Mutating a minibinder against a DUF386 protein

The target is a DUF386 domain-containing protein from Negativicutes.

Target sequence: MIYGNIHQQETYEFLPAAIRRCLTFARTPEFAALATGSHPIEGKECFVNIASYTTKPEAECSWEAHKDYLDIHILSEGSEYIDIAFLENMKLGAYHKDSDYQEVTGKSQARVLLQPGDFLICFPEDGHKPGIAAETPAPLKKGIFKVRI

Starting binder sequence: NHHHHHGHKLTQDEREASIVIILLAANSYKAAAEALKNGEGSAEELEKALKKLEAAIEDYLEELAQ

The two are predicted to dock like this:
């Protein structure tokens, strides 16, 4: 997993071009203006899900992981905590192939704060629990880029 | 609105971001055309999507010419 900010371009030049392209696009007003829903970029190889939701207490949030895609979570409005853990240290539940959604349970190993412009890259080995209220439940808007592995 | 972009040469990353904008607009246009063909959309939605795609392409070409 990689935690960073979209405005630190030079720091992330080592990332694969497919990831850097998403981070560079996220700096544009066009990213912030995308409507909620799924937006194809390059067929099934790359797309972005725009989500708006209200954050919740940690106990009401769910762990997840993905097998076929890496995630890039980028906040455009509001804030959230994301709990993270290495998938090896967790218990796997059902895998939903149509959505590439792995149910996961276990203990958090770390927590990151995402604010507008902050990102978290989650690889298939990275369990994550997004949507956690930083203070009280509050609305957010974010993009979740999916890049096929 | 990109009408005031000037004097700036695009980096490789900036060109890639402009291409993403074009691809998103092209995919939206395709979806609007398919929706209209299936009776689920409108000519207005298709025209709006086409104008958005044309603007994205023109902005990219204008930036390349600088």
């Amino acid at each position: 997993m990689i935690y960073g900010n979209i405005h630190q371009q030079e720091t992330y030049e080592f990332l694969p071009a497919a990831i850097r392209r998403c981070l560079t696009f996220a700096r544009t007003p066009e990213f912030a203006a995308l409507a909620t829903g799924s937006h194809p970029i390059e067929g099934k190889e790359c797309f972005v899900n725009i989500a708006s939701y209200t954050t919740k207490p940690e106990a009401e949030c769910s762990w997840e992981a993905h097998k076929d895609y890496l995630d890039i979570h980028i906040l455009s409005e509001g804030s959230e905590y994301i709990d993270i853990a290495f998938l090896e240290n967790m218990k796997l539940g059902a895998y939903h192939k149509d959505s590439d959604y792995q149910e996961v349970t276990g203990k958090s190993q770390a927590r990151v704060l995402l604010q507008p412009g902050d990102f978290l890259i989650c690889f298939p080995e990275d369990g994550h629990k997004p949507g956690i209220a930083a203070e009280t439940p509050a609305p957010l808007k974010k993009g979740i880029f999916k890049v096929r592995i | 609105n990109h009408h005031h972009h000037h004097g700036h040469k695009l980096t490789q990353d900036e060109r890639e971001a402009s291409i993403v904008i074009i691809l998103l607009a092209a995919n939206s246009y395709k979806a609007a055309a398919e929706a209209l063909k299936n009776g689920e959309g409108s000519a207005e939605e298709l025209e709006k999507a086409l104008k958005k795609l044309e603007a994205a392409i023109e902005d990219y070409l204008e930036e390349l010419a600088q």

All structures and binding effects here are computed estimates, and only experiments could confirm them.

Trial 1 changed Ile21 to Val in the binder's first helix, and the design ranked about the same. The starting binder had no reliable placement on the target, and shortening this side chain by one carbon did not give it one.

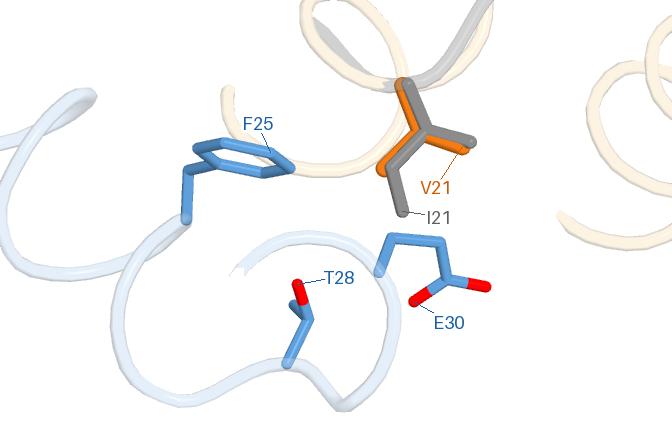
Ile21 to Val near target Phe25, Thr28 and Glu30, with the old side chain gray, the new one orange and target residues blue. Throughout, dashed lines are the polar contacts of just the one model drawn; the description keeps to bonds found in a majority of the models.

In trial 2, Leu23 to Phe in the same helix ranked worse. Neither version docked convincingly, so no particular contact could be blamed on the larger ring.

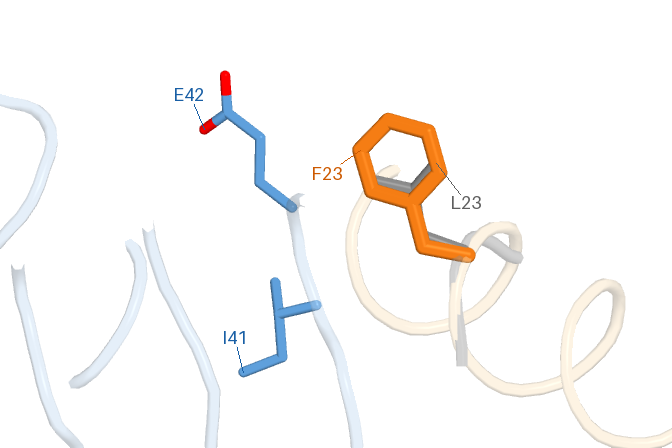
Leu23 to Phe beside target Ile41 and Glu42.

Trial 3 tried Leu24 to Trp next door, and it too ranked worse. The binder's position stayed uncertain with the bulky indole, and the starting sequence remained the baseline.

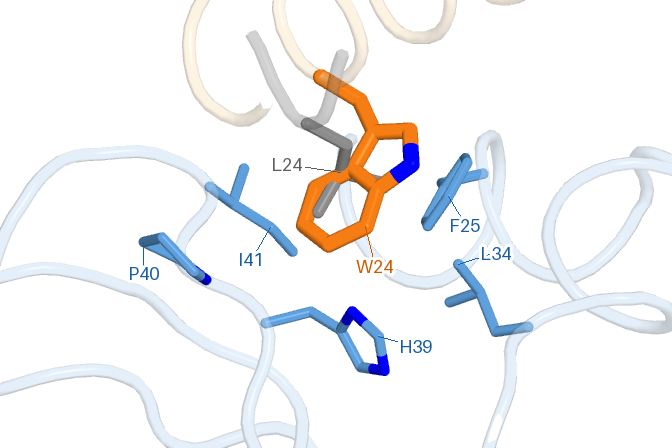
Leu24 to Trp among target Phe25, Leu34, His39, Pro40 and Ile41.

With His4 to Phe in the binder's N-terminal loop, trial 4, the modelled interface improved. The binder now had a credible pose, although the new hydrophobic ring made no consistent contact with the target, so the benefit may have been indirect. This became the baseline.

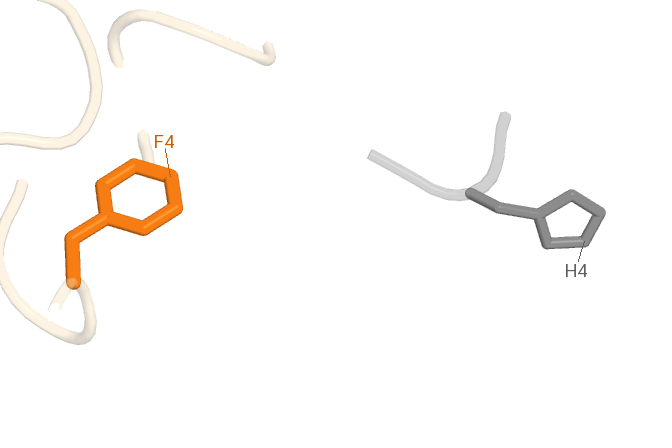
His4 to Phe, with the old binder laid onto the new pose and no target residue close enough to draw.

Trial 5 combined Glu16 to Tyr with Leu23 to Val, both in the first helix, and was predicted to weaken binding. Glu16 had grazed target Arg21, and Leu23 had rested against target Ile41. With one losing its charge and the other its reach, the pose became unreliable, but their separate effects could not be told apart.

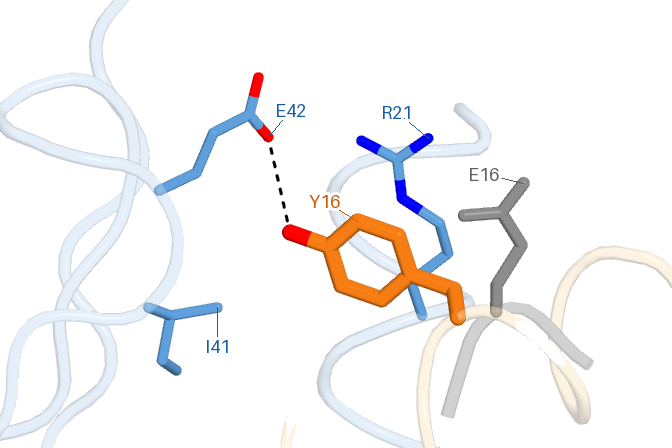
Glu16 to Tyr, with target Arg21, Ile41 and Glu42.

Trial 6, His8 to Gly in the binder's loop, ranked better and was kept. Neither residue held on to the target, but binder His3 gained a hydrogen bond and packing with target Glu30, and binder Ile21 settled against target Thr28. Glycine allows backbone angles that other residues disfavor, which may have let the loop and helix seat more comfortably.

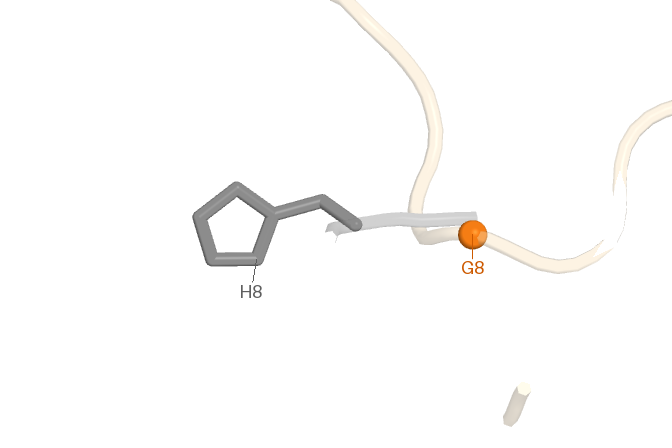
His8 to Gly, with the old binder laid onto the new pose and no target residue within drawing range.

Trial 7 paired Arg15 to Lys in the first helix with Glu47 to Lys in the second, and the modelled interface improved. Neither position engaged the target before or after. The first swap preserved a charge and the second reversed one, but the contacts did not explain the gain or say which mattered. Both were carried forward.

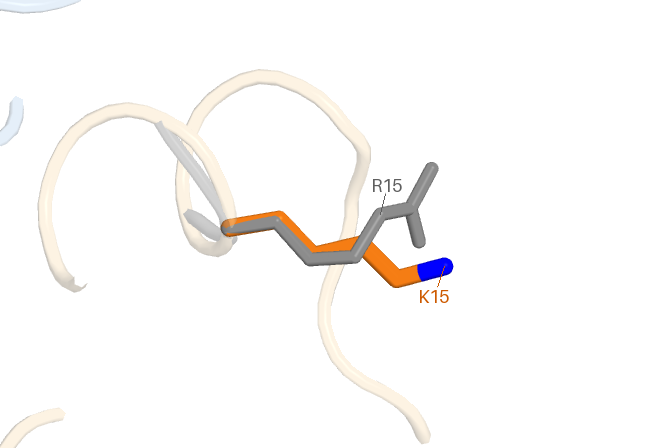
Arg15 to Lys, with no target residue near enough to show.

Glu63 to Ala in the second helix, trial 8, ranked far worse. Neither side chain had a lasting target contact, yet binder Asn27 lost its hydrogen bond to the backbone of target Ile41. Perhaps the glutamate helped position the helices, though that is only an inference.

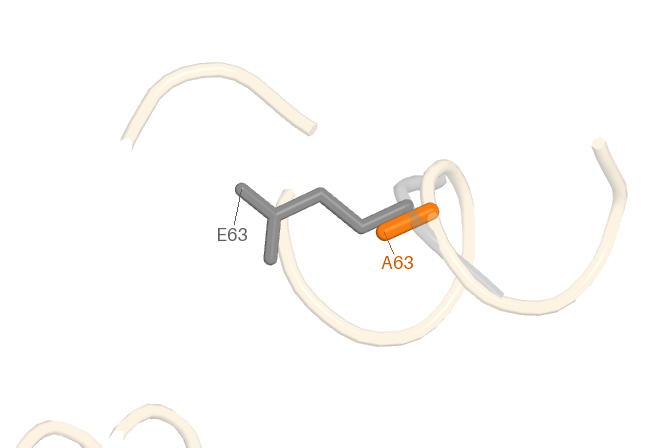
Glu63 to Ala, with no target residue close by.

Trial 9 made Ala17 to Phe and Ile21 to Thr together in the first helix, and the modelled interface deteriorated sharply. Ala17 had sat against target Thr24 and Phe25, and Ile21 against target Phe25, Thr28 and Glu30. The variant had no dependable pose. A ring may have crowded the space a methyl group had filled, or the smaller, polar threonine may have covered the target's phenylalanine poorly.

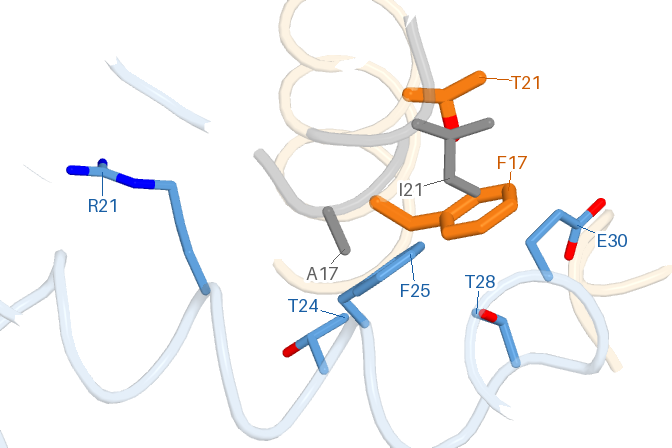
Ala17 to Phe and Ile21 to Thr, with target Arg21, Thr24, Phe25, Thr28 and Glu30.

In trial 10, Glu16 to Lys plus Leu24 to Ala was predicted to weaken binding greatly. Leu24 had nestled among target Phe25, Leu34, His39 and Ile41, a largely hydrophobic patch that alanine is probably too short to fill. The other mutation reversed a charge beside target Arg21. Either could have caused the loss of a defined pose.

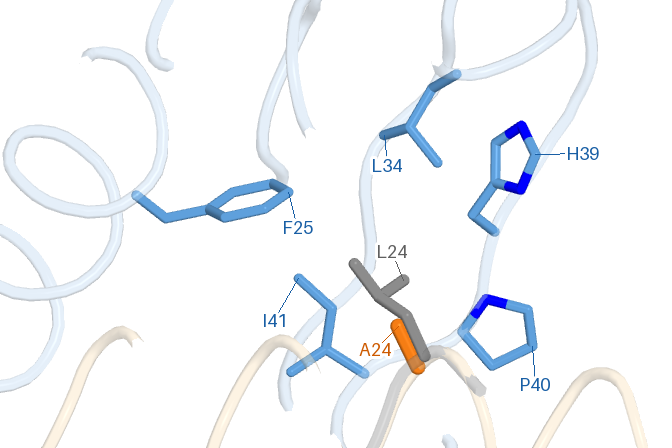
Leu24 to Ala, laid onto the earlier pose, with target Phe25, Leu34, His39, Pro40 and Ile41.

Trial 11 tested Glu16 to Lys alone, and it ranked far worse. This mutation was enough to unsettle the docking, so trial 10 said little about alanine at position 24. Glu16 only brushed target Arg21, but charges act at a distance, and lysine plausibly turned attraction into repulsion. The tyrosine in trial 5 had also removed the negative charge.

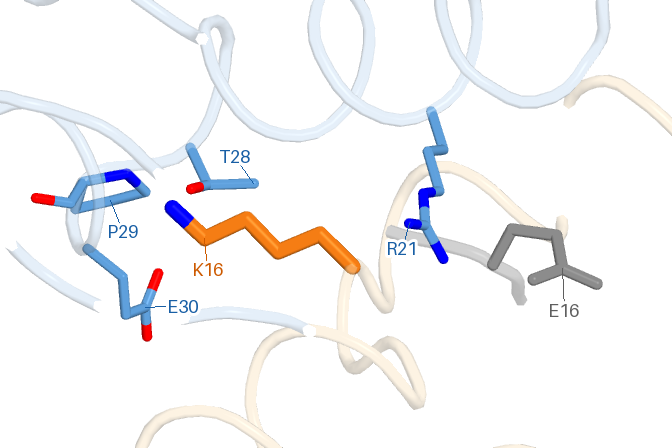
Glu16 to Lys, laid onto the earlier pose, with target Arg21, Thr28, Pro29 and Glu30.

Asp13 to Glu in the first helix came in trial 12, and the modelled interface deteriorated badly. Asp13 had packed against target Arg20 and formed a salt bridge with it. Glutamate, one carbon longer, paired with target Arg27 instead and touched target Gln9 and Thr24. Binder His3 lost its hold on target Glu30, and binder Ala17 left target Phe25. The new pairing seems to have shifted the binder, even though the charge was unchanged.

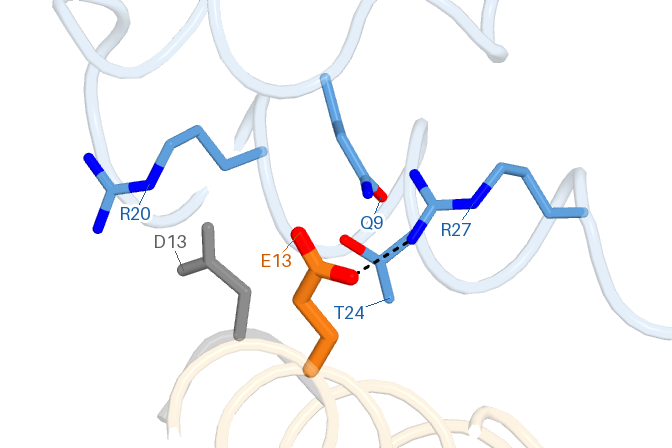
Asp13 to Glu, with target Gln9, Arg20, Thr24 and Arg27.

Trial 13, Leu24 to Tyr, was predicted to weaken binding substantially. Leucine's fit against target Phe25, Leu34, His39 and Ile41 gave way to an uncertain pose. Tryptophan had also fared poorly here, suggesting that the patch has little room for a large ring.

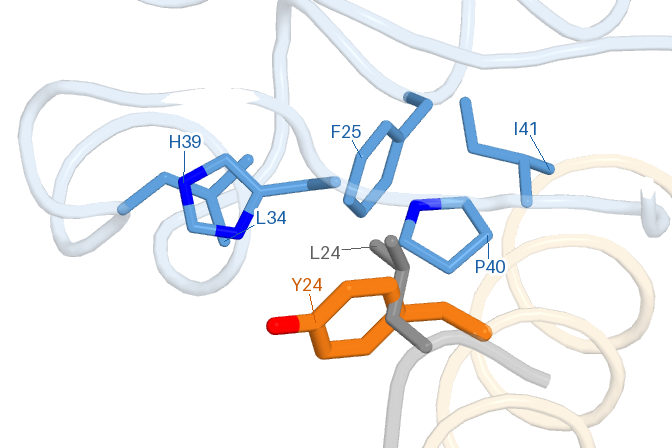
Leu24 to Tyr, with target Phe25, Leu34, His39, Pro40 and Ile41.

For trial 14 the mutation was Leu24 to Val, which ranked worse. The binder stayed docked, but valine only skimmed target Leu34, His39, Pro40 and Ile41 and missed target Phe25. Binder Asn27 also lost its hydrogen bond to the backbone of target Ile41. Hydrophobicity apparently was not enough without leucine's length and shape.

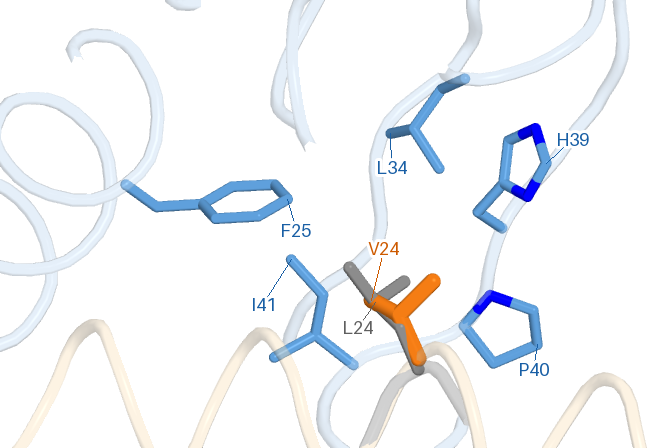
Leu24 to Val, with target Phe25, Leu34, His39, Pro40 and Ile41.

Trial 15 changed Ser18 to Phe in the first helix and was predicted to strengthen binding, making it the new baseline. Neither residue touched the target consistently, and binder His3 actually lost its packing on target Glu30. The contacts left the gain unexplained, though the ring might have helped packing within the binder.

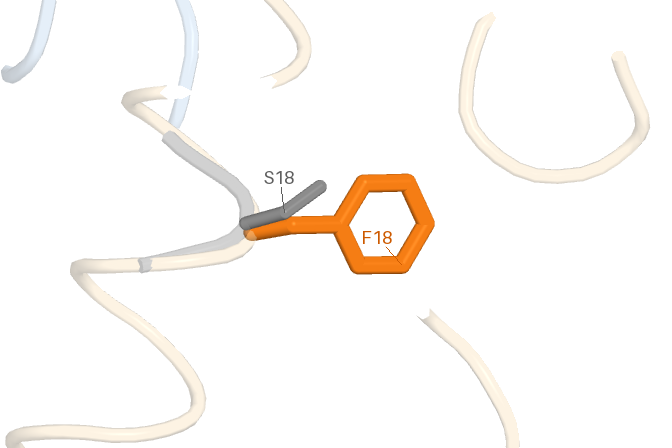
Ser18 to Phe, with no target residue close enough to draw.

Ser28 to Ala in the first helix, trial 16, left the ranking essentially unchanged and was not kept. Neither small side chain engaged the target, so the hydroxyl appeared dispensable.

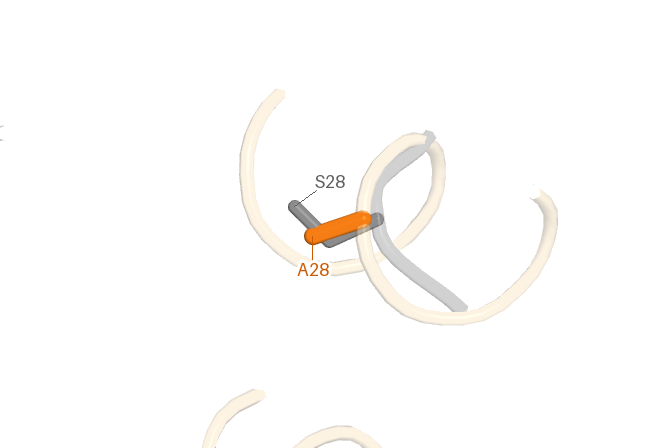
Ser28 to Ala, with no target residue in range.

In trial 17, Ala43 to Glu in the second helix made no clear difference to the modelled interface, and the baseline stood. The added charge found no steady partner on the target, and the alanine had had none either.

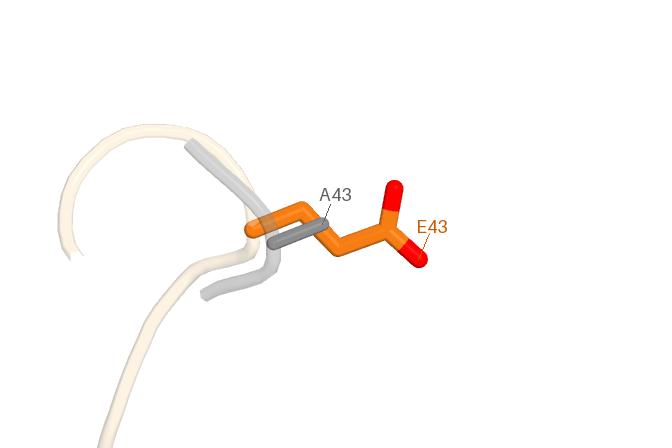
Ala43 to Glu, with no target residue nearby.

Trial 18, Ala56 to Ser in the second helix, ranked about level with the baseline and was not adopted. Neither residue had a stable target contact. Binder Glu14 lost its salt bridge to target Arg27, which suggests that this pairing was not essential.

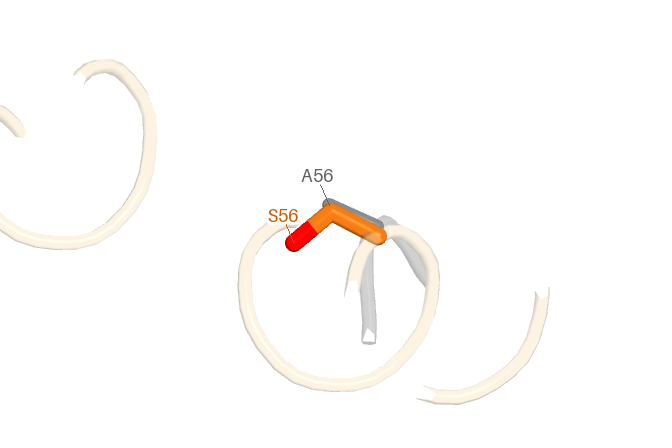
Ala56 to Ser, with no target residue near enough to show.

The best design was therefore the one from trial 15, carrying His4 to Phe, His8 to Gly, Arg15 to Lys, Ser18 to Phe and Glu47 to Lys. It ranked far better than the start and had a confidently predicted interface. Of the mutated residues, only Phe4 ended up on the target, against Thr24 and Thr28.

Final binder sequence: NHHFHHGGKLTQDEKEAFIVIILLAANSYKAAAEALKNGEGSAEELKKALKKLEAAIEDYLEELAQ

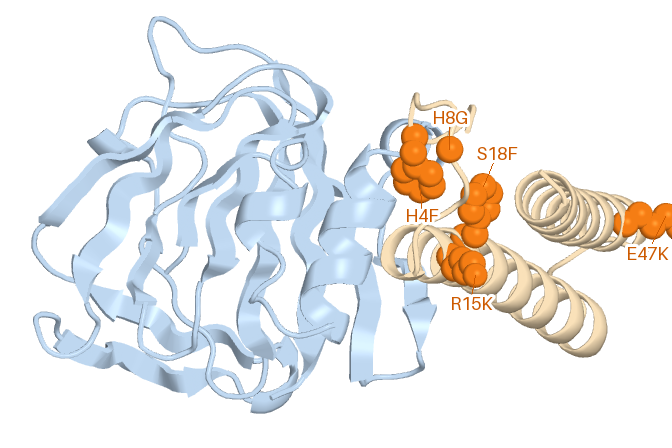
The final complex, with the target pale blue, the binder pale orange and the side chains that differ from the start as orange spheres.

For this target, the predictions favor a helix that lays small and aliphatic side chains over target Phe25 and Ile41. Binder Leu24 had the clearest requirement, since both valine and large aromatics ranked worse. Binder Ala17, Val20, Ile21 and Leu23 completed that surface, although their individual needs were less well established. At one end, binder Asn27 hydrogen-bonded to the backbone of target Pro40 and Ile41. At the other, the models favor acidic residues facing the target's arginines: the short Asp13 for Arg20, Glu16 near Arg21 and, less critically, Glu14 for Arg27.

In the binder's loop, the predictions favor Phe4 and a flexible Gly8, with His3 hydrogen-bonding to target Glu30. Away from the interface, they favor keeping Phe18, Glu63 and the Lys15 and Lys47 pair. They argue against resizing Leu24, lengthening Asp13, putting a positive charge at position 16, or combining bulk at 17 with a polar residue at 21. Binder Asp59 remained close to the like charge of target Glu30, a possible liability that no trial tested.